# Shaping a minibinder against YflN

A tryptophan, the largest of the amino acids, sits among leucines and methionines on a helix of the putative metallo-hydrolase YflN. This greasy, mostly helical site, dotted with charged side chains, is the target of a 63-residue minibinder. All structures and binding changes here are computed predictions, not measurements.

Target sequence: MQLHRIQGYIQTMYLAEYPDKLLLLDGASRADIPHLKDFIEHQLHRPFSDLKLVVVTHMHPDHAGGAHKLRDLTGCKLLAAKRENQWYSGVDGWLMHLTDLMLARWMANRMRKPKQNLWYSRKLKPDIELIDGQFIPGFDDWQVLETLGHTDRDLSVYHSEQDVLYVADLMVQVKKHLIAPFPIFHPNQYRQSLKRVFEMNPQCLLLAHGGEVTLDEKAYQHILNTAPTKPMTHWRVTKVKAKGLLFALFRRK

Starting binder: MSEYLLQFFAVFILQNGNDPKIRKAIEKILGIDDEDLDYIVREFARAFGGFYYDDDDDDDFYR

Co-folded model of the target and the binder:
Amino acid sequence: MQLHRIQGYIQTMYLAEYPDKLLLLDGASRADIPHLKDFIEHQLHRPFSDLKLVVVTHMHPDHAGGAHKLRDLTGCKLLAAKRENQWYSGVDGWLMHLTDLMLARWMANRMRKPKQNLWYSRKLKPDIELIDGQFIPGFDDWQVLETLGHTDRDLSVYHSEQDVLYVADLMVQVKKHLIAPFPIFHPNQYRQSLKRVFEMNPQCLLLAHGGEVTLDEKAYQHILNTAPTKPMTHWRVTKVKAKGLLFALFRRK
Amino acid sequence: MSEYLLQFFAVFILQNGNDPKIRKAIEKILGIDDEDLDYIVREFARAFGGFYYDDDDDDDFYR
């Protein structure tokens, strides 16, 4: 198995190559599909349909945004954590989905990327649903782990033979520092997940926002000590900031 | 309920507050001027930008 690191629109993509099949670690953004197709066809010299399976670690635009389109174009299977409900459910879920799309566009603009279509369905229809510790069908050298806290359904994917762990958004690299992700919906589960990954001590961690890193004790303690103890969500940040801004604007007028 | 709607509008202002086509409409709806809108956009960018990706040297505080 050979792992390819591919720079995506707003995140890093990782493609596991086998002689007769390909596995994508996360579903990318909608904007990444042409680049991924070109990489497979012109750098790997393979038909796009050699993509057989995509792991969708969670529902954010840079992790699920390409999933359904990739299935439509390649016939691949989509894999996600087993859940009884959708992440973006109801009117609130619809608003949250639109908000996350705008934030992804805003992030792309800060990274000086051209405007791209990021639209995708807020409802994921996976072909395969796994629980913590299960091995990926057809790629049984990979094991899924539930590393919850950023959302209620985050997966990490472990390759034991090469001792490599893809952790998606469990941590983010900023200027060579590792920090907790935003948002964190479940801070107690987040700390448990971070501790689990630290104790696993894989030779290589793969980040969606960053690259290949190791998690030493100093970095682990820094993340642990600075991670929120209460849910740190878009709603909580917006609520606090909006109240302060309205109060300040009221006083000026 | 209205919490997600407030969140949506805050991010809408963040995303579109520098677009000259939309900026004037935001100012009219909120009853504010360019200086107020620049302030709001900057404050929301600080609130959300430090958590996702920051290419700005002004964020040394997060180190």
């Amino acid at each position: 198995m050979q792992l390819h690191r591919i720079q995506g629109y707003i995140q890093t993509m990782y493609l596991a190559e086998y002689p007769d099949k390909l596995l994508l670690l996360d579903g990318a953004s909608r904007a990444d599909i042409p680049h991924l197709k070109d990489f497979i066809e012109h750098q790997l010299h393979r038909p796009f349909s050699d993509l057989k399976l995509v792991v969708v670690t969670h529902m954010h635009p840079d992790h699920a945004g390409g999933a359904h389109k990739l299935r439509d174009l390649t016939g691949c299977k989509l894999l996600a954590a087993k859940r009884e409900n959708q992440w973006y459910s109801g009117v609130d879920g619809w608003l949250m989905h639109l908000t996350d799309l705008m934030l992804a566009r805003w992030m792309a603009n800060r990274m000086r990327k051209p405007k791209q279509n990021l639209w995708y369905s807020r409802k994921l229809k996976p072909d395969i649903e796994l629980i913590d510790g299960q091995f990926i069908p057809g790629f049984d050298d990979w094991q899924v782990l539930e590393t919850l806290g950023h959302t209620d359904r985050d997966l990490s994917v472990y390759h034991s033979e090469q001792d490599v762990l893809y952790v998606a958004d469990l941590m983010v690299q900023v200027k060579k520092h590792l920090i907790a992700p935003f948002p964190i919906f479940h801070p107690n589960q987040y700390r448990q997940s971070l501790k689990r990954v630290f104790e696993m001590n894989p030779q290589c961690l793969l980040l969606a926002h960053g690259g290949e890193v190791t998690l030493d004790e100093k970095a682990y303690q820094h993340i642990l000590n600075t991670a929120p103890t209460k849910p740190m969500t878009h709603w909580r940040v917006t609520k606090v900031k909006a109240k302060g801004l309205l109060f300040a604007l009221f006083r000026r007028k | 309920m209205s919490e997600y709607l407030l969140q949506f509008f805050a991010v809408f202002i963040l995303q579109n507050g520098n677009d000259p086509k939309i900026r004037k409409a935001i100012e009219k709806i909120l009853g504010i001027d360019d200086e107020d809108l620049d302030y709001i956009v900057r404050e929301f960018a600080r609130a959300f930008g430090g958590f996702y990706y920051d290419d700005d040297d002004d964020d040394d505080f997060y180190r």

Residues numbered up to 63 below are the binder's, and higher numbers are the target's. Each design mutates the reference, meaning the best binder so far.

## Design 1

If Tyr4→Leu/Glu43→Ser/Ala47→Ile/Phe48→Trp is introduced, the predicted verdict for binding is impairment. No reliable pose emerges. In the reference, Glu43 forms a salt bridge with target Lys241, and Phe48 nestles among Leu103, Trp106, Phe182, His234 and Val237. Serine cannot supply that charge and tryptophan may crowd the pocket, but neither is tested alone.

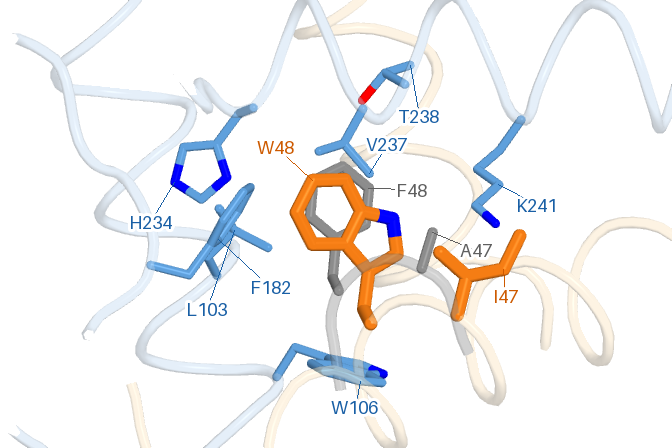
Phe48→Trp and Ala47→Ile near Trp106, Phe182 and Lys241, with old side chains gray, new ones orange and target residues blue. Only one of the repeated predictions is pictured each time, with dashes for its possible hydrogen bonds; the text counts only contacts that most of the models share.

## Design 2

Judged against the reference, the Glu3→Gln/Leu14→Ile/Tyr52→Phe/Asp57→Glu variant's predicted hold is looser. Glu3, Leu14 and Tyr52 originally touch target Trp235, Trp106 and Met107, respectively. The mutations are chemically mild, and with the new pose uncertain, contacts cannot explain the loss.

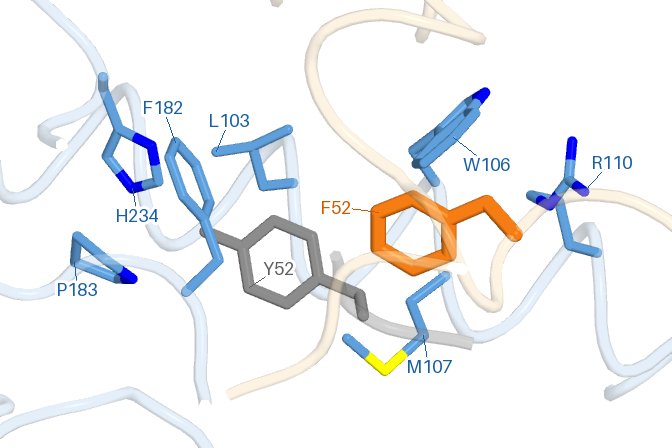
Tyr52→Phe, laid onto the reference pose, near target Trp106, Met107 and Phe182.

## Design 3

In the Gln7→Thr/Phe48→Tyr variant, the modelled bond with the target is stronger than in the reference. Tyr48, on the third helix, keeps its ring against target Trp106, His234 and Val237 and adds a hydrogen bond to Thr238. A hydroxyl plausibly suits this polar spot in a greasy pocket. The shorter Thr7 retains His234 but gives up Thr99 and a hydrogen bond to the Trp235 backbone. The pair shares the credit and becomes the reference.

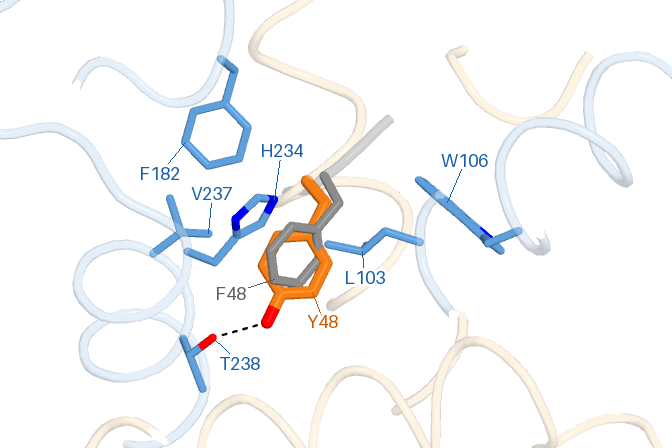
Phe48→Tyr among target Trp106, His234, Val237 and Thr238.

## Design 4

As a variant of the reference, Phe12→Leu/Phe51→Leu/Tyr52→Met/Asp57→Ser is a weaker predicted binder. Leu12 still meets target Met102, but the binder's loop contacts change. Leu51 misses Met232, Met52 trades Val174 and Ile179 for Trp106 and Phe182, and Ser57 loses the salt bridge to Lys175. Any of these could contribute.

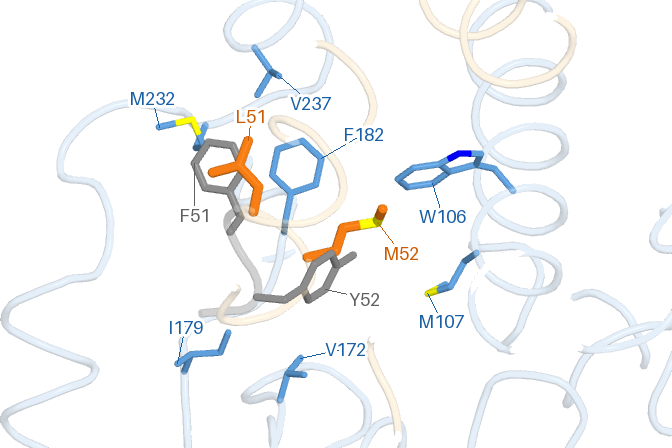
Tyr52→Met and Phe51→Leu near target Ile179, Phe182 and Met232.

## Design 5

Consider Gln15→Glu/Tyr48→Phe/Phe51→His/Asp60→Glu. Predicted affinity is neither raised nor lowered, so the reference stands. Glu15 loses a hydrogen bond to the target's Trp106 backbone, and His51 retains only Phe182. Phe48 gives up the Thr238 hydrogen bond but reaches Leu103 and Phe182, suggesting that ring packing can compensate for the hydroxyl.

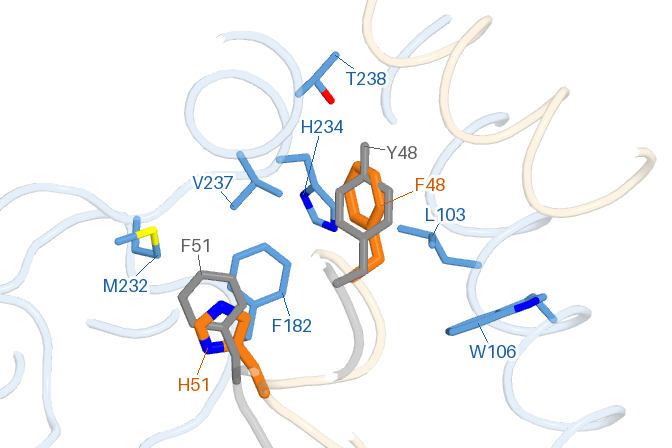
Tyr48→Phe and Phe51→His near target Leu103, Phe182 and Thr238.

## Design 6

If Tyr4→Lys/Val11→Ala is introduced, the forecast for binding is no change. On the first helix, Lys4 leaves target Leu95 but keeps Met96, reaches Trp235 and forms a salt bridge with Asp92. Its long carbon chain and charged tip fit this mixed patch. The smaller Ala11 loses Thr99, so gains and losses may cancel. Neither mutation is kept.

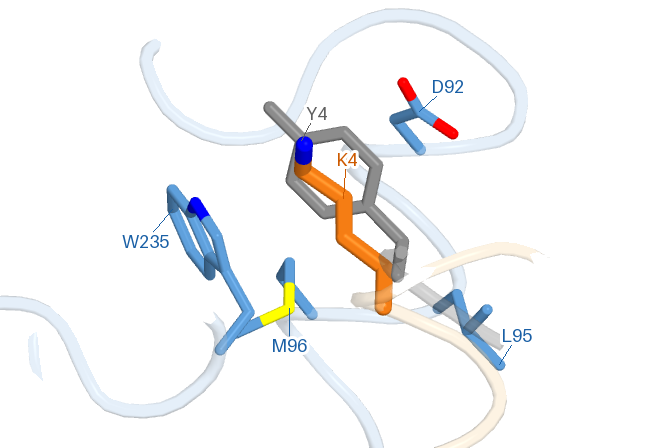
Tyr4→Lys beside target Asp92, Leu95, Met96 and Trp235.

## Design 7

Judged against the reference, the Glu3→Ile/Arg63→Asp variant's computed hold is neither firmer nor looser. Ile3 cannot hydrogen-bond to target Trp235 as glutamate does, but still leans on it and reaches Lys239. Terminal residue 63 has no lasting contact with either charge, which may explain the tolerance. The reference stays.

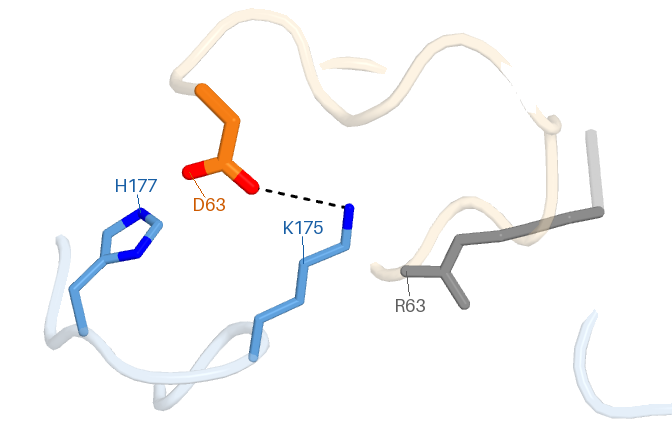
Arg63→Asp, with the old binder laid onto the new pose, shown with target Lys175 and His177.

## Design 8

In the Leu5→Phe/Glu35→Ser/Ile40→Gln/Tyr48→Asn variant, the predicted bond is far weaker than in the reference. The model finds no convincing placement. Serine removes the charge that pairs with target Arg252, glutamine puts a polar group where Ile40 meets Leu245 and Leu249, and asparagine strips the ring from position 48. All are plausible costs, as is extra bulk beside Leu95.

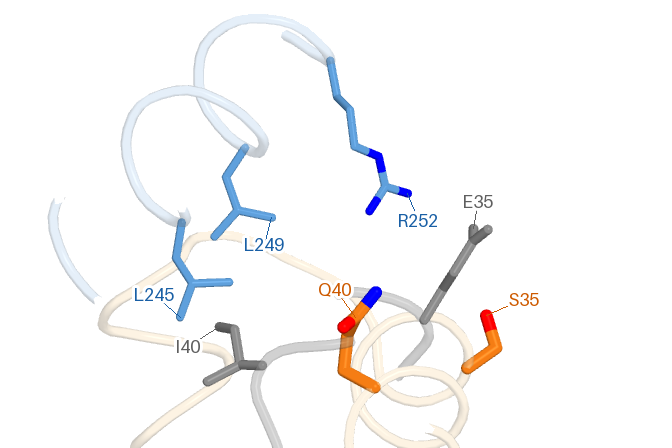
Ile40→Gln and Glu35→Ser, laid onto the reference pose, near target Leu245, Leu249 and Arg252.

## Design 9

As a variant of the reference, Leu6→Met/Asp36→His/Tyr48→Leu/Phe51→Ala is expected to bind more weakly. Leu48 keeps only target His234, and Ala51 loses touch altogether. His36 drops the Arg252 salt bridge, while Met6 moves from Trp235 to Thr238 and Lys239. Removing the neighboring rings probably leaves the hydrophobic pocket underfilled.

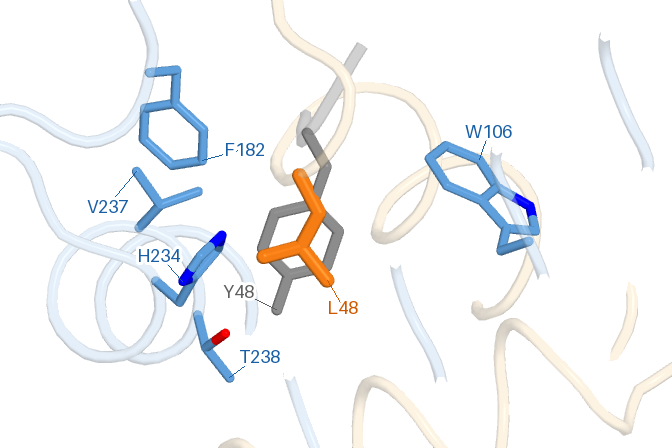
Tyr48→Leu among target Trp106, Phe182, His234 and Val237.

## Design 10

Consider Ile40→Met/Phe51→Val/Tyr52→Phe/Phe61→Ser. Relative to the reference, predicted affinity is lowered. Met40 loses target Leu249, Val51 keeps only Phe182, and Phe52 merely grazes Val174 and Ile179. Ser61 forfeits a faint contact with Arg110. Thinner packing overall is a likely cause, since His51 loses the same contacts as Val51 in a design that holds level.

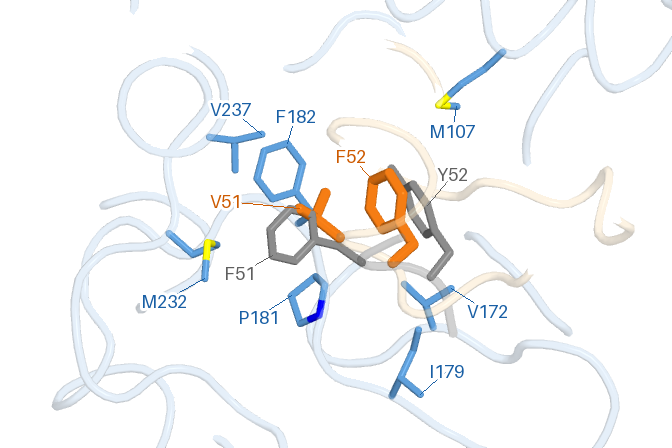
Tyr52→Phe and Phe51→Val near target Ile179, Phe182, Met232 and Val237.

## Design 11

If Leu6→Tyr/Ala47→Gln/Phe51→Tyr/Arg63→Gln is introduced, the predicted result is severe impairment. Larger side chains replace those against target Trp235 (position 6), Lys241 (47) and Phe182 (51). Crowding is possible, but without a trustworthy pose it remains a guess.

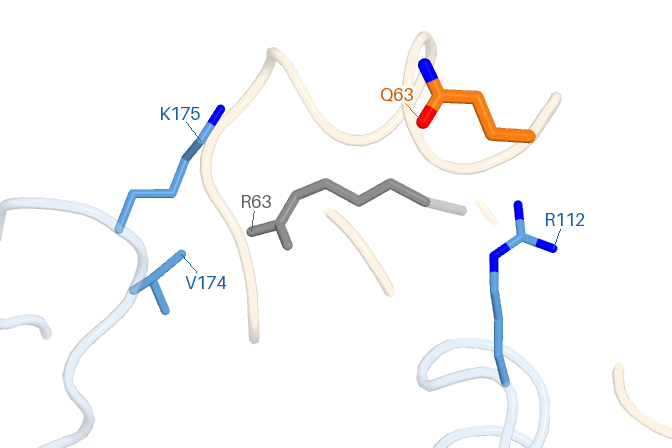
Arg63→Gln, laid onto the reference pose, shown with target Arg112, Val174 and Lys175.

## Design 12

Judged against the reference, the Gln15→Glu/Ile32→Val/Asp36→Glu/Phe44→Leu variant's predicted hold is firmer. Glu15 exchanges its hydrogen bond to the target's Trp106 backbone for a salt bridge with Arg105. Tyr48 gains Leu103, Phe182 and a hydrogen bond to the His234 backbone. Meanwhile Val32 brushes Leu249, Glu36 touches Arg252 without the former salt bridge, and Leu44 loses steady contact.

Glu15 forms no such bridge in design 5, so its value may depend on its surroundings. All four mutations enter the reference.

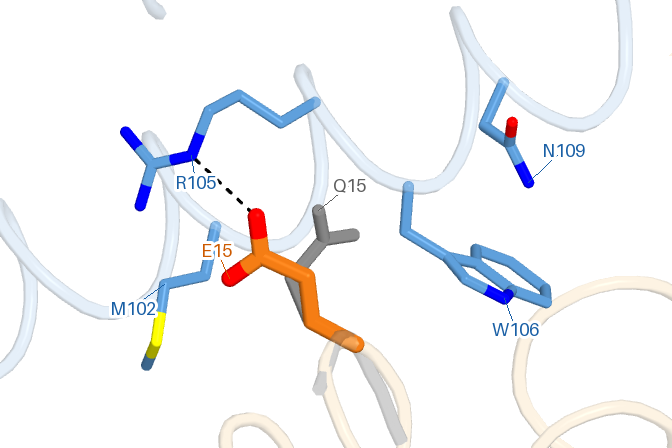
Gln15→Glu beside target Met102, Arg105 and Trp106.

## Design 13

In the Leu6→Ala/Ala47→Glu variant, the computed bond is weaker than in the reference. Ala6 still touches target Trp235, and Glu47 gains a salt bridge with Lys241. However, neighboring Tyr48 loses its hydrogen bonds to His234 and Thr238. An attractive charge pair may not repay a disturbed pocket or a smaller side chain at 6.

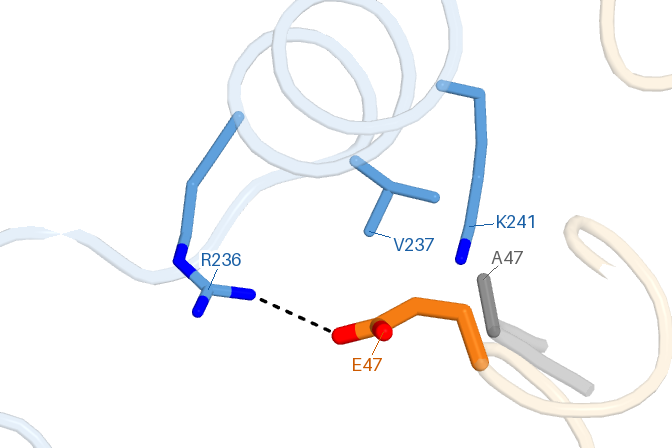
Ala47→Glu near target Arg236, Val237 and Lys241.

## Design 14

As a variant of the reference, Val11→Ala/Glu15→Tyr/Glu43→Phe/Asp57→Glu is a far weaker predicted binder. Tyr15 and Phe43 still touch target Arg105 and Lys241, but the salt bridges vanish. Ala11 keeps only Leu103, Glu57 hardly engages, and Tyr48 loses Trp106 and Phe182. Since design 6 tolerates Ala11, the rings replacing acids are likelier suspects.

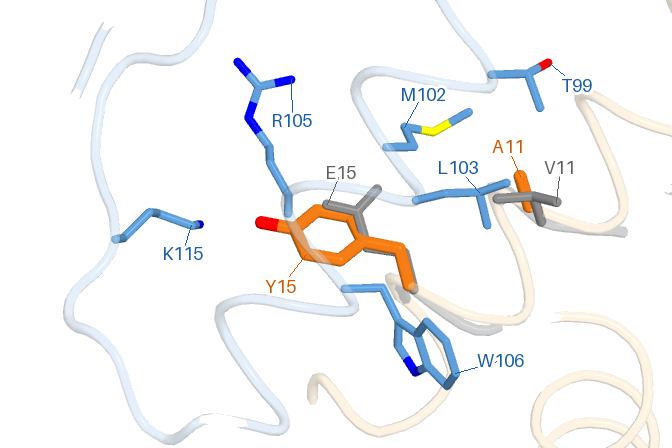
Glu15→Tyr and Val11→Ala near target Met102, Leu103, Arg105 and Trp106.

## Design 15

Consider Glu3→Arg/Tyr4→Lys/Tyr39→Glu/Tyr62→Leu. Predicted affinity is raised, and the mutations are kept. Arg3 and Lys4 preserve their predecessors' contacts with target Trp235 and the Asp92 patch. Glu39 releases Leu245, and position 62 stays unengaged. The pose shifts: binder Leu30 now meets Leu245 and Leu249, while Glu43 loses its Lys241 salt bridge. This new packing may explain the gain better than any single side chain does.

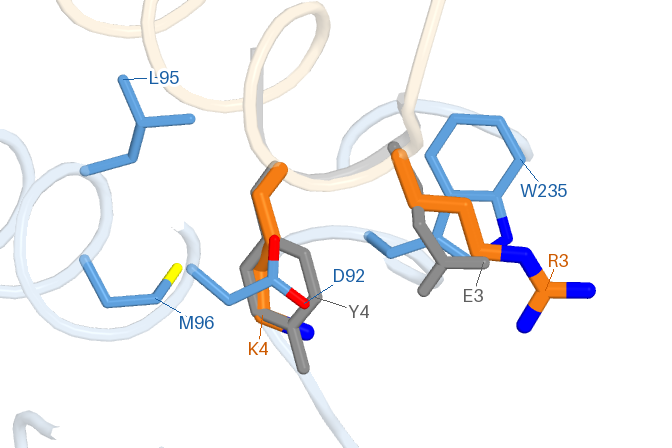
Tyr4→Lys and Glu3→Arg beside target Asp92, Leu95, Met96 and Trp235.

## What the target asks of a binder

The best design combines the mutations of designs 3, 12 and 15. It is predicted to bind far better than the start, with a confidently modelled interface.

Final binder: MSRKLLTFFAVFILENGNDPKIRKAIEKILGVDDEELDEIVRELARAYGGFYYDDDDDDDFLR

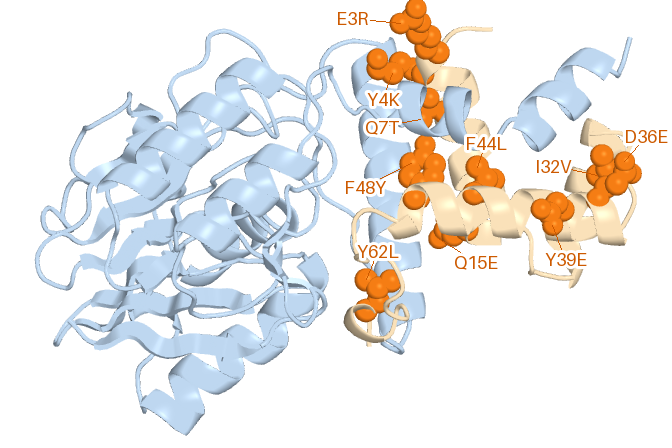
The final complex, with the target pale blue, the binder pale orange and side chains that differ from the start as orange spheres.

The predictions favor tyrosine or phenylalanine at binder position 48, in the pocket around target Trp106, Phe182 and Val237, with Phe51 alongside. Binder Leu5, Phe8, Val11 and Phe12 cover the greasy stretch from target Leu95 to Leu103, while Leu6 rests on Trp235, and Leu30 and Ile40 meet Leu245.

Charges fit around this core: glutamate at 15 facing target Arg105, at 36 facing Arg251 in the final pose, and at 43 beside Lys241. Long basic side chains suit positions 3 and 4.

The predictions disfavor designs with tryptophan or a nonaromatic residue at 48, aliphatic residues at 51, larger side chains at 47, or rings replacing the acids at 15 and 43. These mutations all come with others, so each warning is an inference.